# A nanobody against DNA-binding protein HU

The target is DNA-binding protein HU from Liquorilactobacillus.

Target sequence: MAKERATKKDLVDIIAEQNGITKVEAEKQLDHVVEGITTVLSEHKDLSIRNFATFGVKFKKAHKRVSNLTGETVDVPDKYTVKAKFSKLLV

Starting nanobody, numbered sequentially along the chain: QVQLVESGGGLVQAGGSLRLSCAASGFTYRIVQMYWYRQAPGKEREWVAAINSKGNRPRYADSVKGRFTISRDNAKNTVYLQMNSLKPEDTAVYYCNVTEQPPFFTFNSYWGQGTQVTVSA

The predicted pose of the binder on its target:
């Protein structure tokens, strides 16, 4: 059997139902949280949301490498990679 | 190709003002942060100011708070640094730094070539 997959829409519907608010308001609240998280991480800061997850930001300095696709040298800019780990106690 | 063009540097007397600009172009993805850094002779490069994509979260180093104002023009992908009440210790090369957000949980960051600011007594 194929595994069921929840979407953003399904999450919004749950938030709306559990909190007695409209789907429009629930989506707005979800979008605000996602934007806030993204903003913190784009500032190259780690983020911890207690009882949910930690987000770590790892830096790699600019360099040159040879592309496997073209064989050409490409410039790789300074790069920040994000890794998330869930808390042992989910809320 | 990514280009960052700083302008507005120059020579000014202490107590004077300058406005720096950094125009960003050639980015494939959304620019999410824009920064000013500076480097004085014989010193390490230091952060001065930052602003987010919306332009509503400015941040400053303690040494420039109340004197410098960062802003951006979202339509032009340009960041500004208004520098007032300049002091000789503000003398440095000022660098623009810009962060874009490609997919796959990563950020790319690019440097401009810098613009000289010299503050004489």

All structures here are computed, and every statement about binding is a prediction from a modelled interface, not a measurement.

## 1. Phe105His and Ser109Lys

In the binder's CDR3, Phe105 and Ser109 make backbone hydrogen bonds with target Val82 and Asp78, respectively. With both swapped, predicted affinity falls sharply. No reliable pose emerges, so the cause is unclear, and the starting design stays.

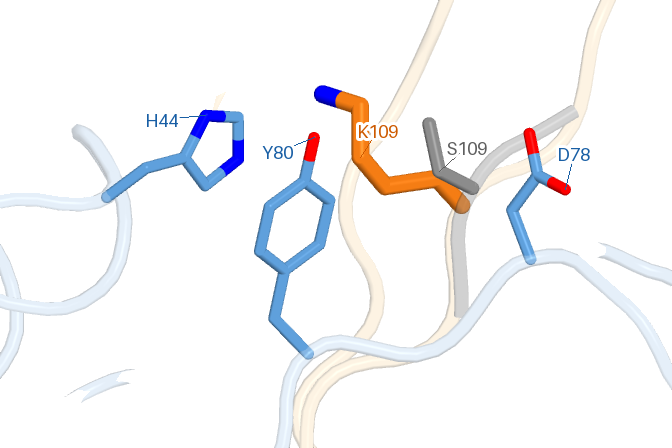
Binder Ser109Lys near target His44, Asp78 and Tyr80, with the old side chain gray, the new one orange and target residues blue. Throughout, dashed lines are the polar contacts of just the one model drawn; the text counts only contacts that most of the models share.

## 2. Val32Leu and Ser109Phe

Binder Val32, in CDR1, rests against target Ser42, while Ser109 pairs with Asp78. The variant scores far below the start and cannot be placed confidently. Both swaps add bulk, so crowding is possible.

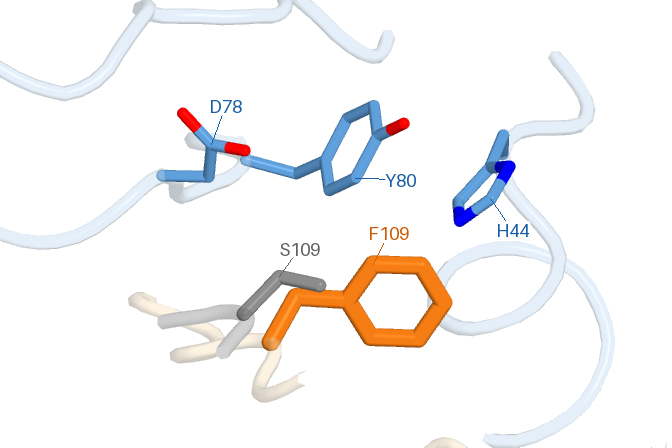
Ser109Phe near target His44, Asp78 and Tyr80.

## 3. Gln33Pro, Arg57Lys and Phe107Val

Binder Gln33 hydrogen-bonds to target Ser42, and CDR2's Arg57 forms a salt bridge with Glu43. Phe107 lies against target Leu41, Ser42, Tyr80 and Val82, also pairing backbones with Tyr80. The modelled interface deteriorates badly, leaving no dependable pose. Valine may be too small to span the ring's patch, though any of these swaps could contribute.

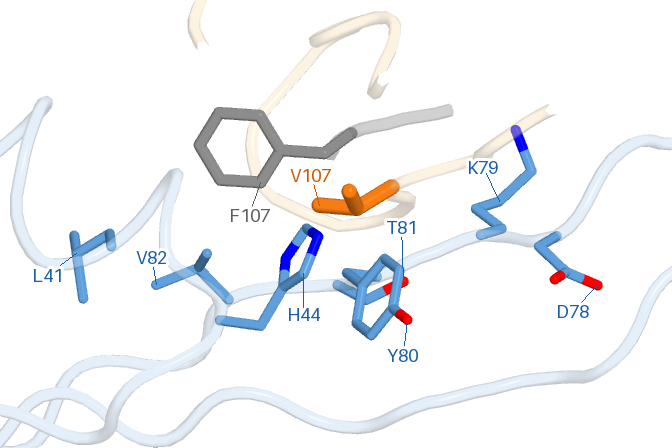
Phe107Val, overlaid on the earlier pose, near target Leu41, Tyr80 and Val82.

## 4. Gln33Ser and Arg59Lys

Binder Gln33 bonds to target Ser42, and Arg59 both touches Glu43 and forms a salt bridge with it. Predicted affinity is lower, and the pose is uncertain. Lysine keeps the charge, so arginine's shape or glutamine's reach may matter.

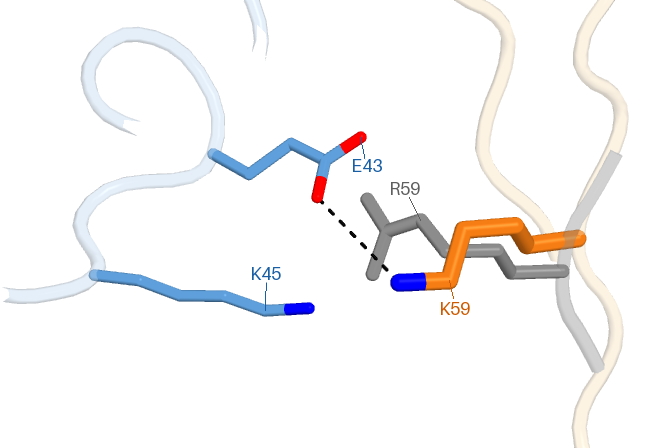
Arg59Lys near target Glu43 and Lys45.

## 5. Asn108Thr and Tyr110Asn

Both original CDR3 residues touch target Pro77, and Asn108 also hydrogen-bonds to Lys79. This variant is a poorer predicted binder, with no settled pose. Losing the tyrosine ring may remove a good partner for proline's nonpolar surface.

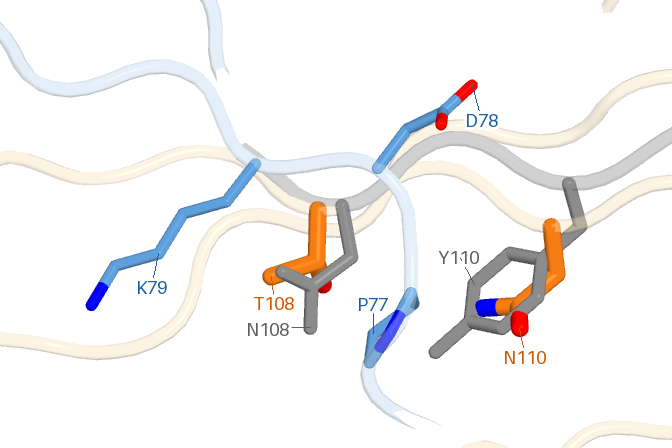
Asn108Thr and Tyr110Asn near target Pro77, Asp78 and Lys79.

## 6. Arg57His, Phe105Leu and Ser109Phe

Binder Arg57 bridges to target Glu43, while Phe105 and Ser109 pair with the backbone of Val82 and Asp78. Predicted affinity is much lower, and the model finds no convincing arrangement. Mostly neutral histidine would weaken the salt bridge, and phenylalanine might again crowd position 109.

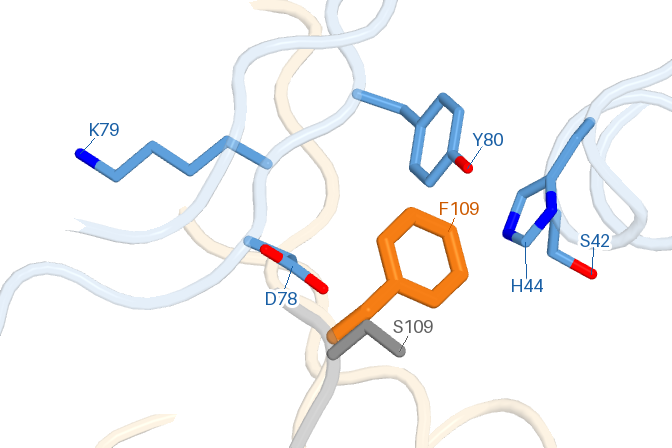
Ser109Phe near target His44, Asp78 and Tyr80.

## 7. Phe105Tyr, Thr106Phe and Phe107Leu

These consecutive binder residues hydrogen-bond to the backbone of target Val82 (Phe105) and Tyr80 (Thr106 and Phe107), with Phe107 also covering the Leu41 patch. The variant scores far below the start. Its pose is unreliable, but losing the threonine hydroxyl and the ring at 107 could both be costly.

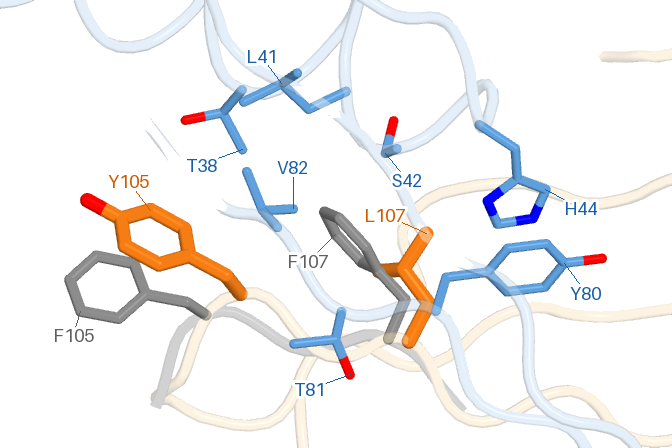
Phe107Leu and Phe105Tyr, overlaid on the earlier pose, near target Leu41, Tyr80 and Val82.

## 8. Tyr35Trp, Phe105Leu and Asn108Tyr

Binder Tyr35, in CDR1, only grazes target Ser42, Glu43 and His44. Phe105 pairs with Val82, and Asn108 contacts Pro77 and Lys79. The modelled interface improves, making this the best design so far.

Trp35 now presses against target Glu43 and His44. Leu105 trades the backbone bond for packing with Leu41 and Val82. Tyr108 gives up a hydrogen bond but lies along Pro77 and Lys79, and binder Thr106 also meets Lys79. Broader nonpolar contact probably helps, though no single swap can take the credit.

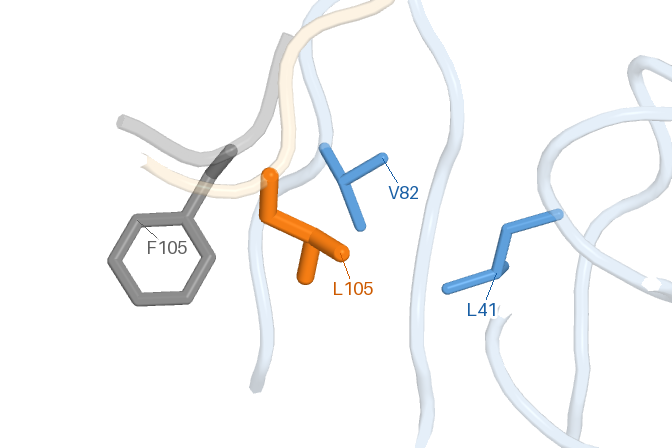
Phe105Leu near target Leu41 and Val82.

## 9. Leu105Trp and Phe107Leu

Binder Leu105 and Phe107 both touch target Leu41 and Val82, with Phe107 also reaching Ser42 and Tyr80. Predicted affinity falls relative to variant 8, which is kept. Trp105 restores the backbone bond and still touches Val82, but Leu107 retains only Tyr80. Neither reaches Leu41, and uncovering that hydrophobic residue likely costs more than the bond returns.

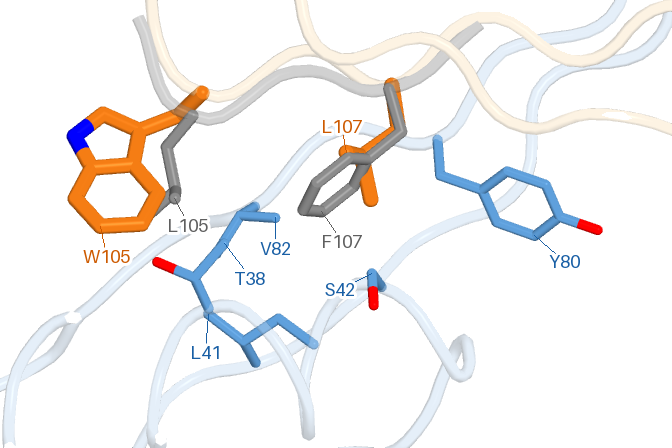
Phe107Leu and Leu105Trp near target Leu41, Ser42, Tyr80 and Val82.

## 10. Pro58Ile and Phe107Trp

Binder Pro58, in CDR2, has no lasting target contact, whereas Phe107 covers Leu41, Ser42, Tyr80 and Val82. Predicted affinity is about unchanged, so variant 8 stays.

Trp107 keeps the same partners, and Ile58 finds none. Binder Arg57 and Ser109 gain packing with target Glu43 and Tyr80, while Val32 loses Ser42 and Leu105 loses Leu41. These shifts may cancel.

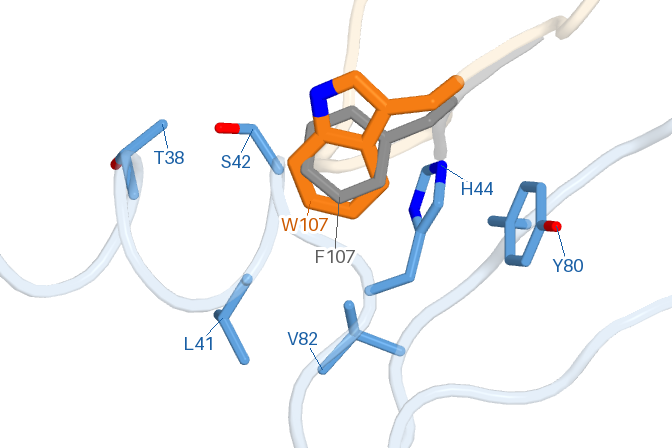
Phe107Trp near target Leu41, Ser42, Tyr80 and Val82.

## 11. Pro103Gly and Phe107Trp

The same tryptophan swap now accompanies one at CDR3's Pro103, which makes no stable contact with the target. Predicted affinity rises, and this becomes the best design so far.

Trp107 again keeps the ring's partners, and this time Leu105 stays on target Leu41. Binder Ser109 gains packing with Tyr80, while Val32 loses Ser42 and framework Trp111 loses its hydrogen bond to Asp78. Gly103 has no steady partner, but its flexibility may help the loop accommodate the larger ring.

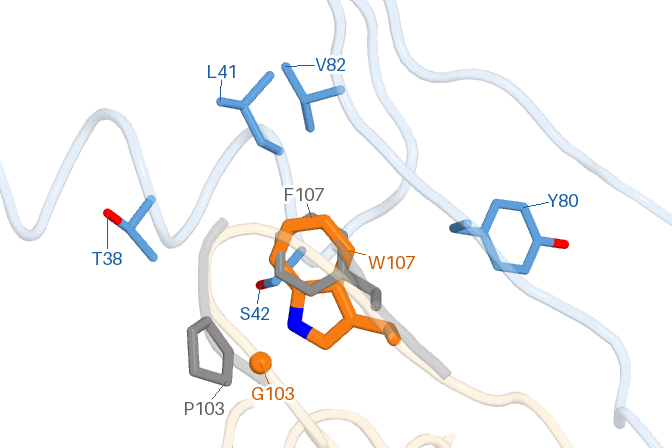
Phe107Trp and Pro103Gly near target Leu41, Ser42, Tyr80 and Val82.

## 12. Ser53Leu and Thr99Asp

Binder Ser53, in CDR2, lacks a regular target partner, and CDR3's Thr99 just brushes target His44. The variant scores above variant 11 and replaces it as the best design so far.

Asp99 hydrogen-bonds to His44, a natural partner for a carboxylate, while Leu53 stays out of contact. The new bond plausibly helps, although it is not tested alone. The gain comes despite binder Gln33 losing its hold on target Ser42 and Lys54 its salt bridge with Glu35.

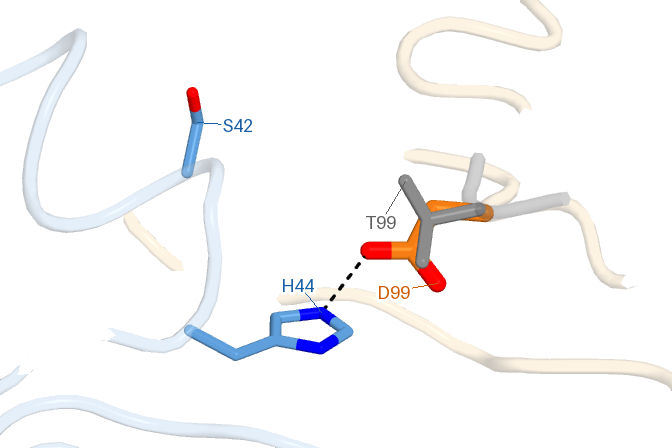
Thr99Asp near target Ser42 and His44.

## 13. Asp99Asn, Trp107Phe and Ser109Tyr

Binder Asp99 bonds to target His44, Trp107 covers the Leu41 patch, and Ser109 contacts Asp78 and Tyr80. The result is a much poorer predicted binder, and variant 12 is kept.

Asn99 bonds to His44 and the Ser42 backbone, Tyr109 adds packing with His44 and Asp78, and binder Val32 and Gln33 regain Ser42. However, Phe107 lacks the packing with Tyr80 and Val82, Leu105 leaves Leu41, and Trp35 leaves Glu43. Since phenylalanine covered the whole patch earlier, the bulky tyrosine may be displacing the loop.

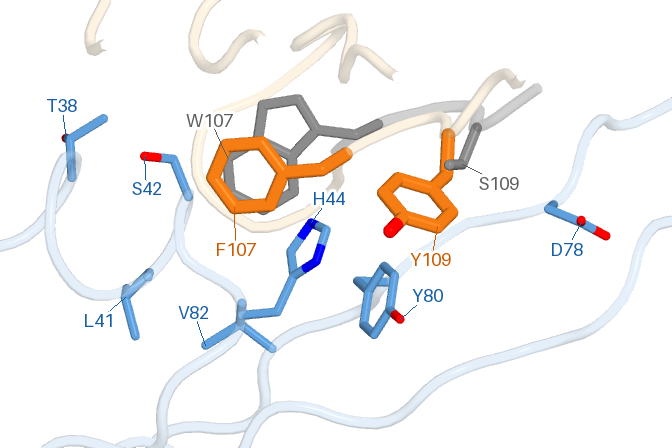
Trp107Phe and Ser109Tyr near target Leu41, His44, Asp78, Tyr80 and Val82.

## 14. Leu105Tyr and Ser109Asp

Binder Leu105 sits against target Leu41 and Val82, and Ser109 adjoins Asp78 and Tyr80. Predicted affinity drops steeply from variant 12, with no trustworthy pose. Aspartate could repel Asp78, and tyrosine may fit less well than leucine.

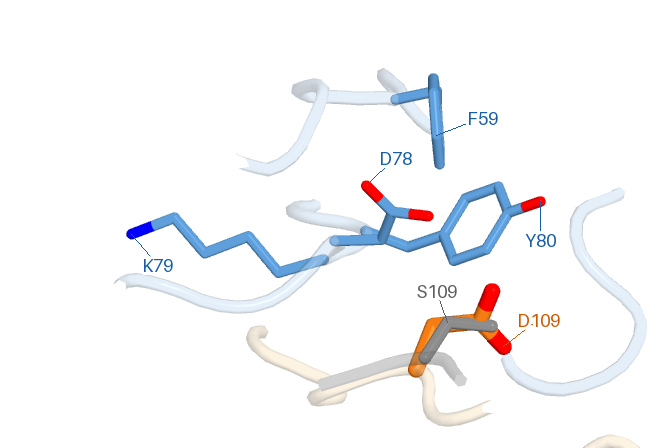
Ser109Asp near target Phe59, Asp78, Lys79 and Tyr80.

## 15. Gln33Gly, Arg57Gln and Leu105Val

Binder Gln33 now only skims target Ser42 and Glu43. Arg57 bridges to Glu43, and Leu105 touches Leu41 and Val82. The modelled interface deteriorates greatly against variant 12.

Gly33 and Gln57 have no steady partners, and the shorter Val105 reaches only Val82. Binder Trp35 and Arg59 also stop packing against Glu43, although Thr106 gains target Thr81. Loosening the hold on both Glu43 and Leu41 probably explains the decline.

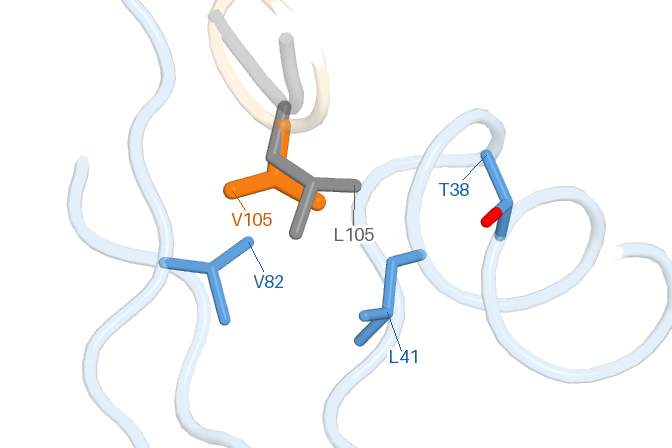
Leu105Val near target Thr38, Leu41 and Val82.

## 16. Tyr108Asp and Ser109Glu

Binder Tyr108 lies along target Pro77 and Lys79, while Ser109 pairs with Asp78. Predicted affinity is far lower than for variant 12, and the pose is unresolved. Removing a ring and placing two negative charges near Asp78 could both hurt.

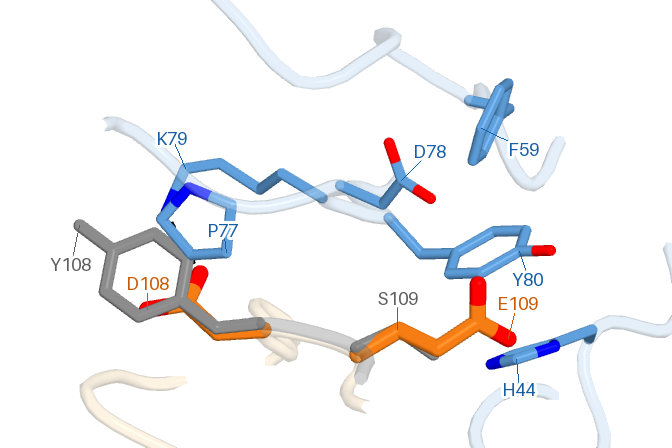
Ser109Glu and Tyr108Asp near target Pro77, Asp78, Lys79 and Tyr80.

## 17. Arg59His, Asp99Gly and Tyr108His

Binder Arg59 bridges to target Glu43, Asp99 bonds to His44, and Tyr108 covers Pro77 and Lys79. The variant scores far below variant 12 and cannot be positioned reliably. Each swap plausibly weakens a separate anchor.

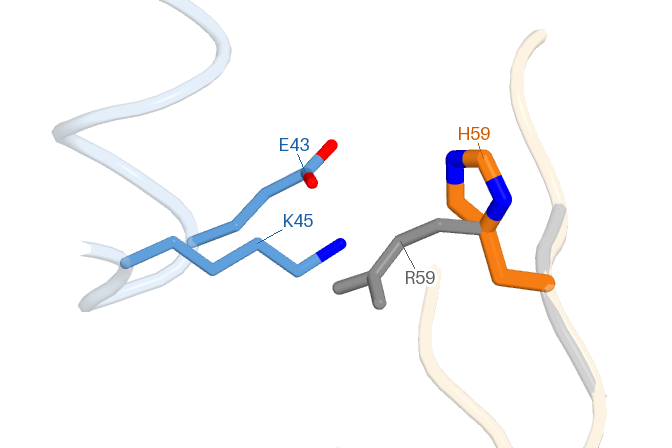
Arg59His, overlaid on the earlier pose, near target Glu43 and Lys45.

## The final design

Variant 12 is the best overall, carrying Tyr35Trp, Ser53Leu, Thr99Asp, Pro103Gly, Phe105Leu, Phe107Trp and Asn108Tyr. Its predicted affinity is much higher than the start's, and its interface is modelled with moderate confidence.

Final sequence: QVQLVESGGGLVQAGGSLRLSCAASGFTYRIVQMWWYRQAPGKEREWVAAINLKGNRPRYADSVKGRFTISRDNAKNTVYLQMNSLKPEDTAVYYCNVDEQPGFLTWYSYWGQGTQVTVSA

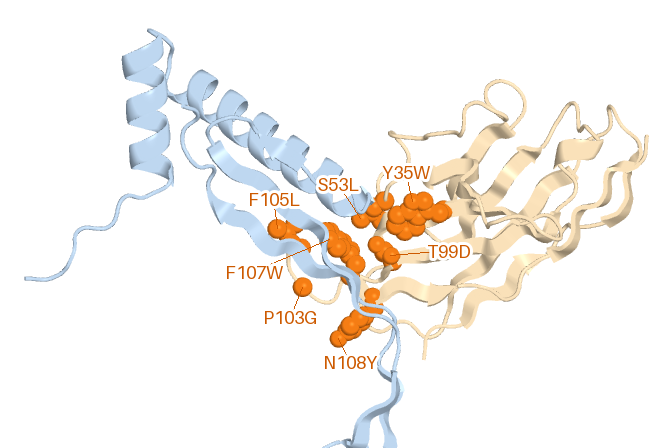
The final complex, with the target pale blue, the binder pale orange and side chains that differ from the start as orange spheres.

## What this target wants from a binder

The predictions favor a CDR3 that pairs with the target's strand at Asp78 and Tyr80 while covering the patch formed by Leu41, Ser42, Tyr80 and Val82. That means an aromatic ring at binder position 107, leucine at 105, and tyrosines at 108 and 110 against target Pro77. Glycine at 103 may help tryptophan fit at 107.

Around target Glu43 and His44, they favor tryptophan at binder position 35, aspartate at 99, and arginines at 57 and 59, despite the like charge of nearby target Lys45.

They disfavor shrinking binder position 107 to leucine or valine, uncovering target Leu41, and replacing either arginine. Position 109 appears to suit a small, neutral serine, as every variant with a bulky or charged residue there is a much poorer predicted binder. Because swaps always come in groups, each of these preferences remains an inference.